Side-chain replacements in a nanobody against a bacterial coil-containing protein

Target, a bacterial coil-containing protein: MVIHTAPNTKYAKGVRWLAELYEKKQIGNLTAQTLNKLVDMETSRVRMQLEEIERVLADYERQYGMSSVEFFEKYDSGQTDDRMDFVEWASLTKMAEHLRQNLEAVSIEEKL

Starting nanobody, numbered sequentially along its chain: QVQLQESGGGLVQAGGSLTLSCAVSGLISSISSVGWFRQAPGKEREFVAAITSSLGSTYYTDSVKGRFTISRDNAKNTVFLQMNSLKPEDTAVYYCAAKLYGATGSVYSPSGYKYWGQGTQVTVSS

This is the structural model for those sequences.
Amino acid sequence: MVIHTAPNTKYAKGVRWLAELYEKKQIGNLTAQTLNKLVDMETSRVRMQLEEIERVLADYERQYGMSSVEFFEKYDSGQTDDRMDFVEWASLTKMAEHLRQNLEAVSIEEKL
Amino acid sequence: QVQLQESGGGLVQAGGSLTLSCAVSGLISSISSVGWFRQAPGKEREFVAAITSSLGSTYYTDSVKGRFTISRDNAKNTVFLQMNSLKPEDTAVYYCAAKLYGATGSVYSPSGYKYWGQGTQVTVSS
């Protein structure tokens, strides 16, 4: 039997509790500083991953003379050949979209 | 809101050099890349170069590779375009622009960039 390592459900509840305390300003200074660093680390990881994927997308775009958005629309509607590089291109386009959504979820509110 | 201000344009002889600067202000943390575009009279705005915020990856249009260098000074929130071996065909208005992490547009396409400067004129004489 293969045991999969997943986030511990006990700690998921605790993480939500810490977020509530942070939001209510009922959290210790050292704990708040640690949480800030963790948010910054995860945000930076996602940003770097997105930039890496966008480099590969940019290479495909130059190679095929087409934006990744335009390509994916054709691919998703079945209008492209069955090629391994097109499968990779489509997969990376979707992954980039997921990463963009993740970054929006953690973004700091803009001042108007 | 992100504001971009270009400077450093001017008149220069062919074979000369010029450095453009793009001062960036506002919500800088949301910027995934800063790019330079140029527009000659009667032509569409075209991609020149870009640099990404986290990795510092650089992109160049083929006609400027080896002659232009994009770089940044994070302490001053400024992006530079060093232009060497300038040619008359480099004559254009140069714009800096910012692409946000949430944008899906290509790094090469103006449509991927949400914020734009007002532009600076570069004129290369024969």
């Amino acid at each position: 039997m293969v045991i999969h390592t997943a986030p511990n459900t006990k700690y998921a509840k605790g993480v939500r509790w810490l977020a509530e305390l942070y939001e209510k300003k009922q959290i210790g200074n050292l704990t708040a500083q640690t949480l800030n660093k963790l948010v910054d680390m995860e945000t930076s990881r996602v940003r770097m991953q997105l930039e890496e994927i966008e480099r590969v997308l940019a290479d495909y775009e130059r190679q095929y003379g087409m934006s990744s958005v335009e390509f994916f629309e054709k691919y998703d509607s079945g209008q492209t050949d069955d090629r391994m590089d097109f499968v990779e291109w489509a997969s990376l386009t979707k992954m980039a979209e997921h990463l963009r959504q993740n970054l929006e979820a953690v973004s700091i509110e803009e001042k108007l | 809101q992100v504001q971009l201000q270009e400077s450093g344009g001017g008149l220069v002889q062919a074979g000369g050099s010029l450095t453009l600067s793009c001062a960036v202000s506002g919500l800088i943390s949301s910027i995934s890349s800063v790019g330079w575009f140029r527009q000659a009279p009667g032509k569409e705005r075209e991609f020149v170069a870009a640099i990404t915020s986290s990795l510092g990856s650089t992109y160049y249009t083929d006609s400027v590779k080896g002659r232009f260098t994009i770089s940044r000074d994070n302490a001053k929130n400024t992006v530079f375009l060093q232009m060497n071996s300038l040619k008359p065909e480099d004559t254009a208005v140069y714009y800096c622009a910012a692409k946000l992490y949430g944008a899906t547009g290509s790094v090469y396409s103006p449509s991927g960039y949400k914020y734009w400067g007002q532009g600076t004129q570069v004129t290369v004489s024969s």

Every structure and every change in binding here is a prediction, not a measurement.

1. Do S54K and G102D improve complementarity with the target? No, predicted binding worsens sharply. In the starting design, binder Ser54 hydrogen-bonds to target Glu51 and rests against Met48, while binder Gly102 grazes target Arg100 and Glu104. The variant cannot be placed reliably on the target. An aspartate near Glu104 may be repelled, but neither replacement is tested alone. The starting design remains the incumbent.

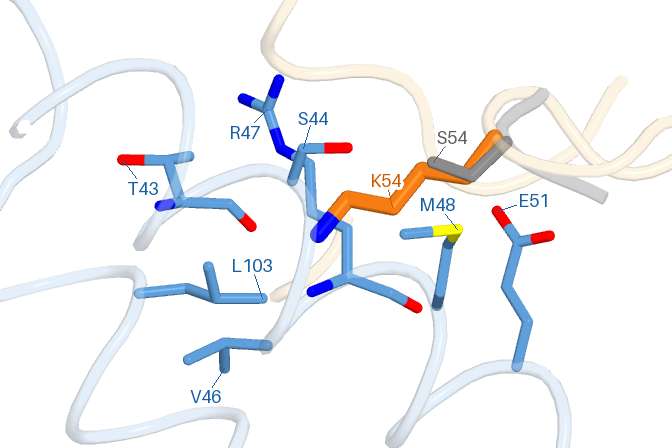
S54K overlaid on the earlier pose near target Ser44, Met48 and Glu51, with the old side chain gray, the new one orange and target residues blue. Throughout, dashed lines are the polar contacts of just the one model drawn; the text counts only contacts that most of the models share.

2. How would you characterise the outcome of T52S with G102A? Predicted binding improves. In CDR2, binder Ser52 keeps threonine's hydroxyl, along with its hydrogen bond and packing with target Glu51. In CDR3, the methyl of Ala102 now meets target Glu104, and binder Tyr101 gains contact with target Leu50. A snugger loop is a plausible explanation. Both replacements enter the incumbent.

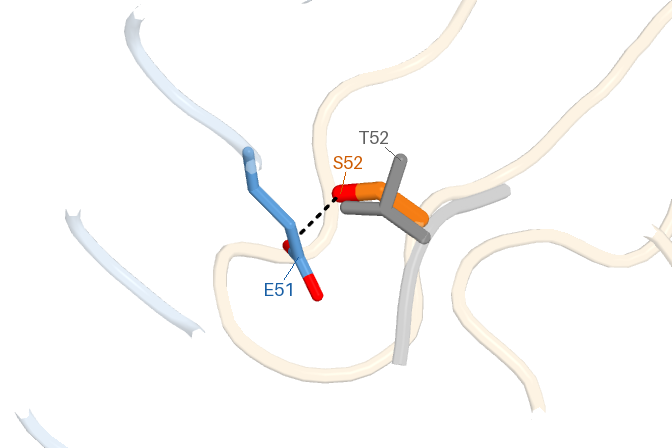
T52S beside target Glu51.

3. What do Y59S and T104Q do to binding? They are predicted to weaken it. Binder Tyr59 lies against target Arg55 and Ala58, whereas serine makes no lasting contact. Binder Gln104 keeps threonine's contact with target Arg100 and adds a hydrogen bond to Glu97, and binder Tyr108 gains one to target Asp59. These polar gains apparently fail to repay the lost aromatic packing, so the incumbent stays.

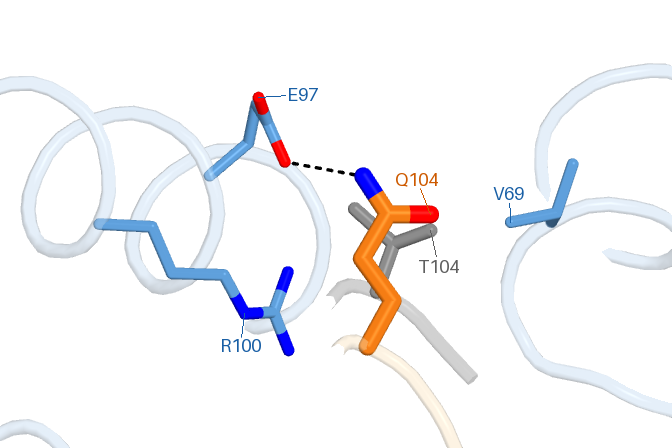
T104Q with target Val69, Glu97 and Arg100.

4. Do S29D and Y108E give a better fit? No, modelled binding is much worse, with no dependable bound arrangement. In the incumbent, the backbone of Ser29 hydrogen-bonds to target Arg47, and binder Tyr108 sits against target Ala58 and Arg62. Acids near arginines look attractive, but glutamate probably cannot stand in for a broad ring on the helix surface. Neither replacement is kept.

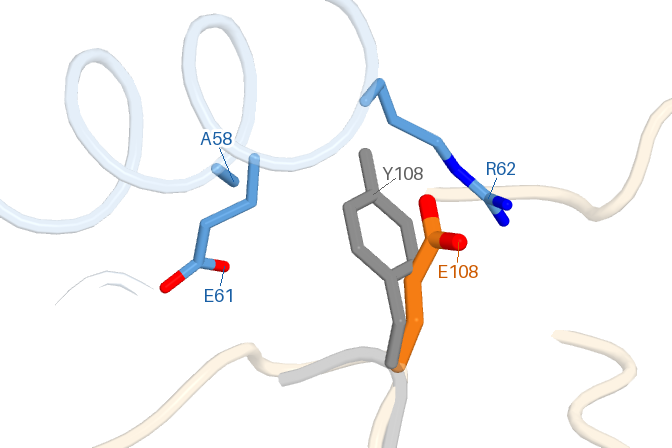
Y108E overlaid on the earlier pose near target Ala58, Glu61 and Arg62.

5. What is the binding outcome of T104N with Y108N? Predicted binding is severely impaired. Binder Thr104 and Tyr108 normally lean on target Arg100 and on Ala58 and Arg62, respectively, and the variant finds no convincing position. Asparagine offers little nonpolar surface, which may suit alanine and the hydrocarbon stems of arginines poorly. The incumbent stands.

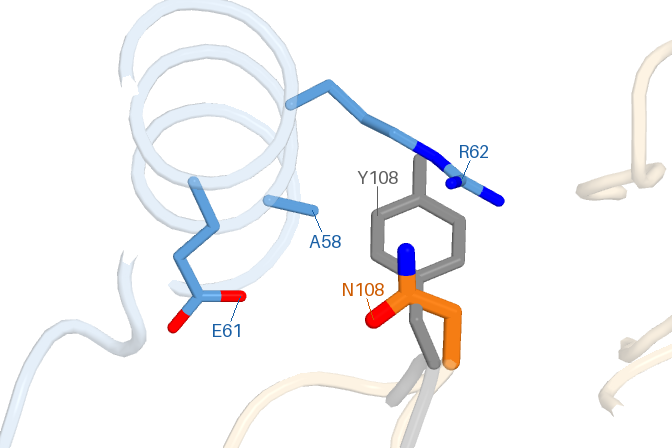
Y108N superimposed on the earlier pose beside target Ala58, Glu61 and Arg62.

6. What effect do S54N and Y108Q have? They weaken computed binding, and the nanobody sits differently. Where binder Ser54 hydrogen-bonds to target Glu51, Asn54 instead bonds to target Ser91 and touches Leu92. Binder Gln108 makes no persistent contact in place of tyrosine's with target Ala58 and Arg62. The new contacts belong to another pose and say little about asparagine at the original site. Both replacements are dropped.

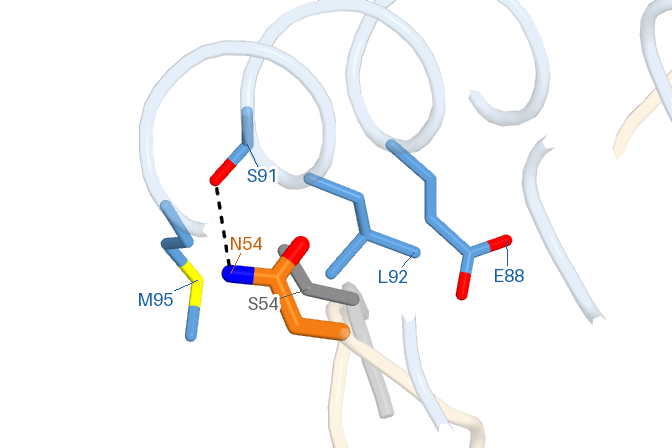
S54N, with the old binder laid onto the new pose, near target Glu88, Ser91, Leu92 and Met95.

7. Do L55D and T104G improve the interface? No, predicted binding falls steeply, and no trustworthy complex emerges. Binder Leu55 nestles among target Met48, Glu51 and Glu52, its backbone bonding to Glu51. Aspartate would bring negative charge to these glutamates, while glycine removes the binder Thr104 side chain from beside target Arg100. Either could contribute. The incumbent is unchanged.

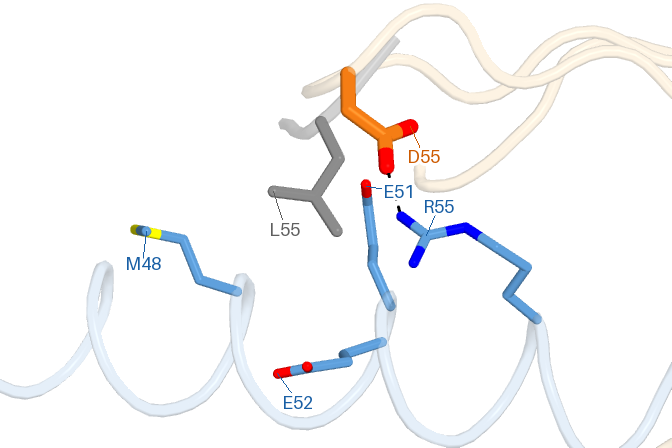
L55D among target Met48, Glu51, Glu52 and Arg55.

8. How would you describe binding after S29E and S32P? It is greatly impaired in the model, with no reliable placement. Binder Ser29 bonds to target Arg47 through its backbone, and binder Ser32 only brushes target Glu51 and Glu54, so lost side-chain contacts explain little. Proline may distort CDR1, or an acid may be unwelcome at position 29. Neither is carried forward.

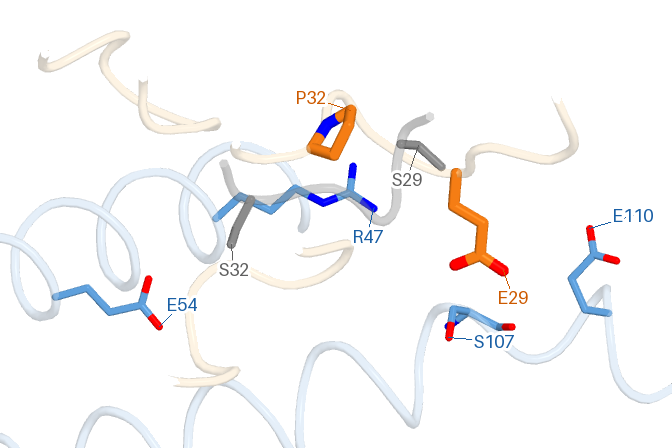
S29E and S32P overlaid on the earlier pose near target Arg47, Glu54 and Glu110.

9. What do S32K and S52K do to binding? They are expected to weaken it greatly, and the bound geometry becomes uncertain. Binder Ser32 lies just within reach of target Glu51 and Glu54, and binder Ser52 hydrogen-bonds to Glu51 and packs against it. Lysines match those acids in charge, but may be too long for the available space, and the Ser52 hydroxyl is lost. The incumbent stays.

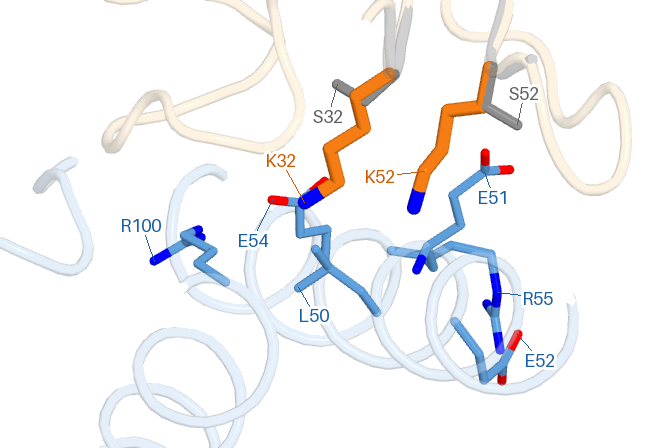
S52K and S32K superimposed on the earlier pose near target Glu51, Glu54 and Arg55.

10. Do S32N and S54K improve complementarity? Yes, predicted binding improves. Binder Asn32 turns serine's glancing contact into a hydrogen bond with target Glu54. Binder Lys54 gives up serine's side-chain bond to target Glu51 but keeps the backbone one, lies along target Ser44, Arg47, Met48 and Glu51, and hydrogen-bonds to Ser44. Elsewhere, binder Ser30 meets target Glu110, the binder Ser53 backbone bonds to Glu51, and binder Thr104 trades packing against target Arg100 for a hydrogen bond to Glu97. S54K also appears in variant 1, so a poor pair need not condemn both members. Both replacements join the incumbent.

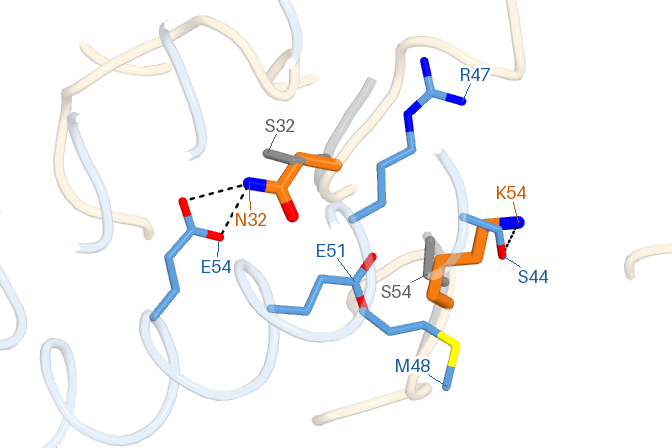
S54K and S32N with target Ser44, Arg47, Met48, Glu51 and Glu54.

11. How would you characterise the outcome of L55P with T104S? Computed binding is badly impaired, leaving no credible pose. Binder Leu55 contacts target Met48, Glu51 and Glu52, and binder Thr104 bonds to target Glu97. Serine retains a hydroxyl, so suspicion falls more on proline, which lacks the amide hydrogen that probably makes Leu55's backbone bond to Glu51. The pair cannot prove this, and neither is kept.

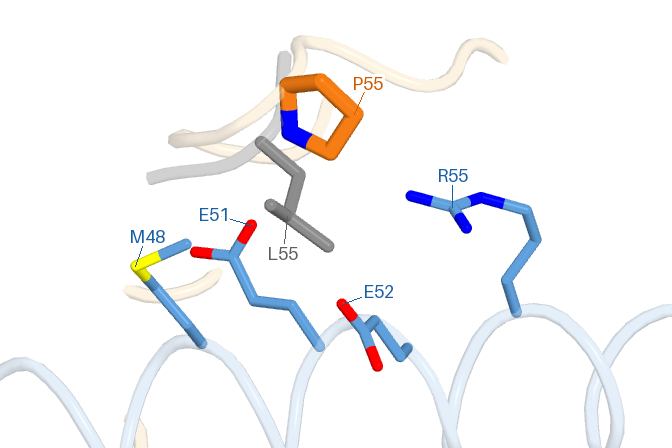
L55P beside target Met48, Glu51, Glu52 and Arg55.

12. What happens to binding with Y101V and A103I? It is predicted to weaken drastically. Binder Tyr101 spans target Arg47, Leu50, Glu51 and Leu103 and hydrogen-bonds to Glu51, whereas valine reaches only Leu103. Binder Ile103 merely skims target Arg100, losing alanine's backbone bond to it, and binder Leu27 and Ser30 lose contact with target Glu110. Hydrophobicity seems no substitute for shape here. The incumbent holds.

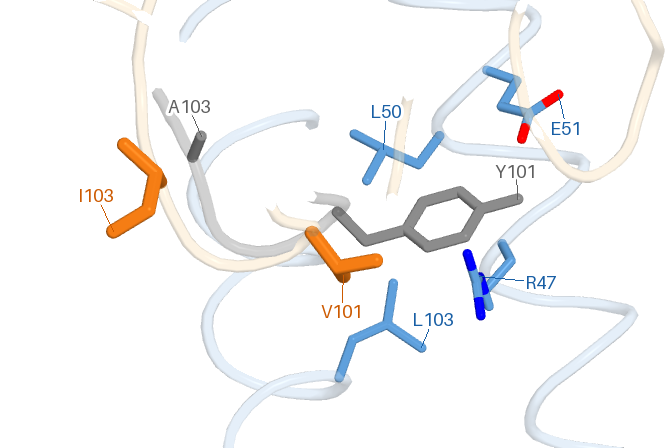
Y101V and A103I with target Arg47, Leu50, Glu51 and Leu103.

13. Do G26H and S57N give a better fit? Yes, modelled binding improves. Binder Ser57 hardly reaches target Arg55, but Asn57 rests against it and hydrogen-bonds to the backbone of target Glu51. Binder position 26 has no stable target contact as glycine or histidine, and binder Leu27 and Ser30 come away from target Glu110. The contacts point to Asn57, though an indirect effect of His26 remains possible. Both pass into the incumbent.

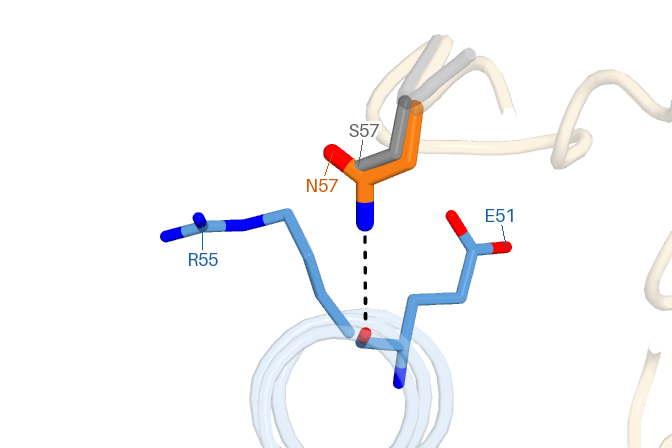
S57N beside target Glu51 and Arg55.

14. What is the binding outcome of S30D with Y101I? Predicted binding is impaired. Binder Ile101 keeps tyrosine's contacts with target Arg47 and Leu103 but loses Leu50 and Glu51, hydrogen bond included. Binder Asp30 lacks serine's faint contact with Arg47. Binder Ile31 gains a backbone bond to that arginine and binder Lys54 packs against it, but Lys54 loses its bond to target Ser44, and binder Lys99 its salt bridge to target Glu54. The losses appear to dominate, and the incumbent stays.

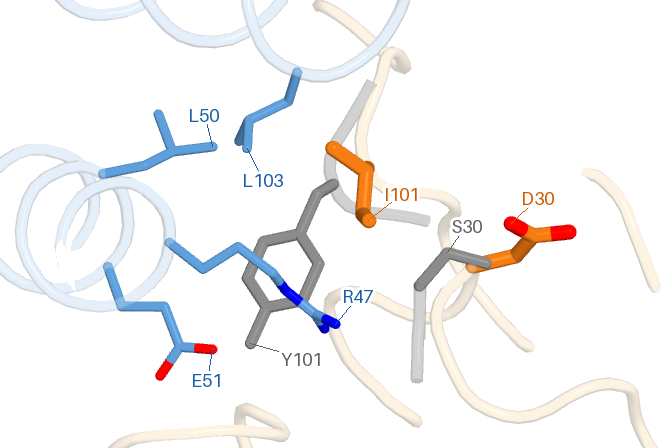
Y101I and S30D with target Arg47, Leu50, Glu51 and Leu103.

15. What do Y101G and Y108S do to binding? They weaken it severely in the prediction, which yields no well-defined complex. The Tyr101 ring is removed from target Arg47, Leu50, Glu51 and Leu103, and the binder's Tyr108 ring from target Ala58 and Arg62. Such small residues presumably leave both patches uncovered. Neither replacement is retained.

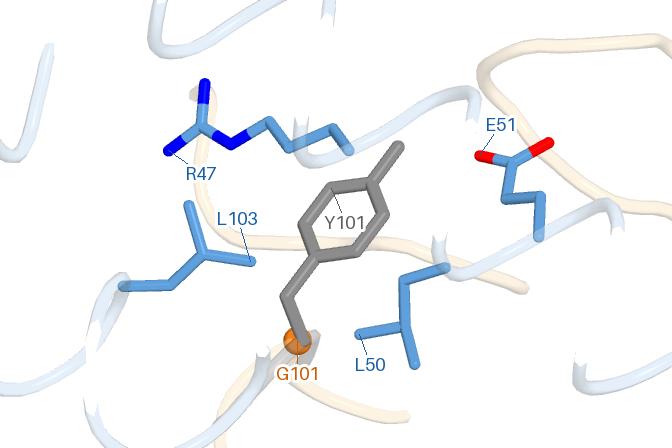
Y101G overlaid on the earlier pose near target Arg47, Leu50, Glu51 and Leu103.

16. Do S52A and Y101F improve complementarity? No, predicted binding is far worse, and the variant has no secure placement. Binder Ser52 and Tyr101 each touch and hydrogen-bond to target Glu51, and each replacement deletes just a hydroxyl. This suggests that the enclosed carboxylate needs polar partners, although the pair does not reveal which matters more. The incumbent stands.

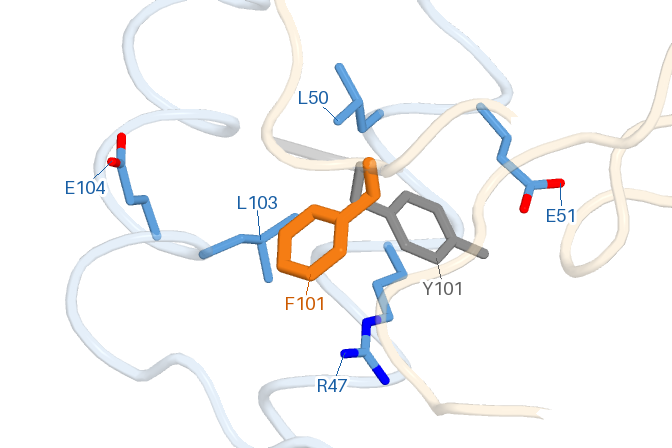
Y101F superimposed on the earlier pose near target Arg47, Leu50, Glu51 and Leu103.

The best design is variant 13, which carries G26H, S32N, T52S, S54K, S57N and G102A. Its interface is modelled with confidence, and it is predicted to bind far better than the starting nanobody.

Its sequence: QVQLQESGGGLVQAGGSLTLSCAVSHLISSINSVGWFRQAPGKEREFVAAISSKLGNTYYTDSVKGRFTISRDNAKNTVFLQMNSLKPEDTAVYYCAAKLYAATGSVYSPSGYKYWGQGTQVTVSS

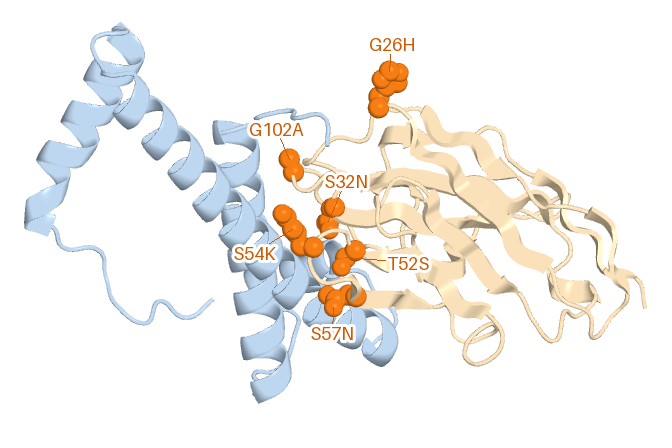
The whole final complex, with the target pale blue, the binder pale orange and side chains that differ from the start as orange spheres.

The predictions favor a binder that surrounds target Glu51 with hydrogen bonds, from hydroxyls at binder positions 52 and 101 and from the CDR2 backbone at 53 to 55. They also favor broad packing along that helix: binder Tyr101 against target Arg47 and Leu50, binder Leu55 against target Met48, and binder Tyr59 and Tyr108 around target Ala58.

Around this core, the favored binder has asparagines at 32 and 57 reaching target Glu54 and Arg55, a long lysine at 54 reaching target Ser44, and a small alanine at 102, although each arrives as half of a pair. It also keeps polar links from binder Ser29, Lys99, Ala103, Thr104 and Ser106 to target Arg47, Glu54, Arg100, Glu97 and Glu61, respectively.

On the same paired evidence, the predictions disfavor shrinking the interface tyrosines, removing the hydroxyls around target Glu51, placing proline at binder position 32 or 55, and adding acids to the contact loops. Opposite charge alone is not enough, as the lysines at 32 and 52 suggest: a side chain also needs a length and shape that preserve the surrounding packing and hydrogen bonds.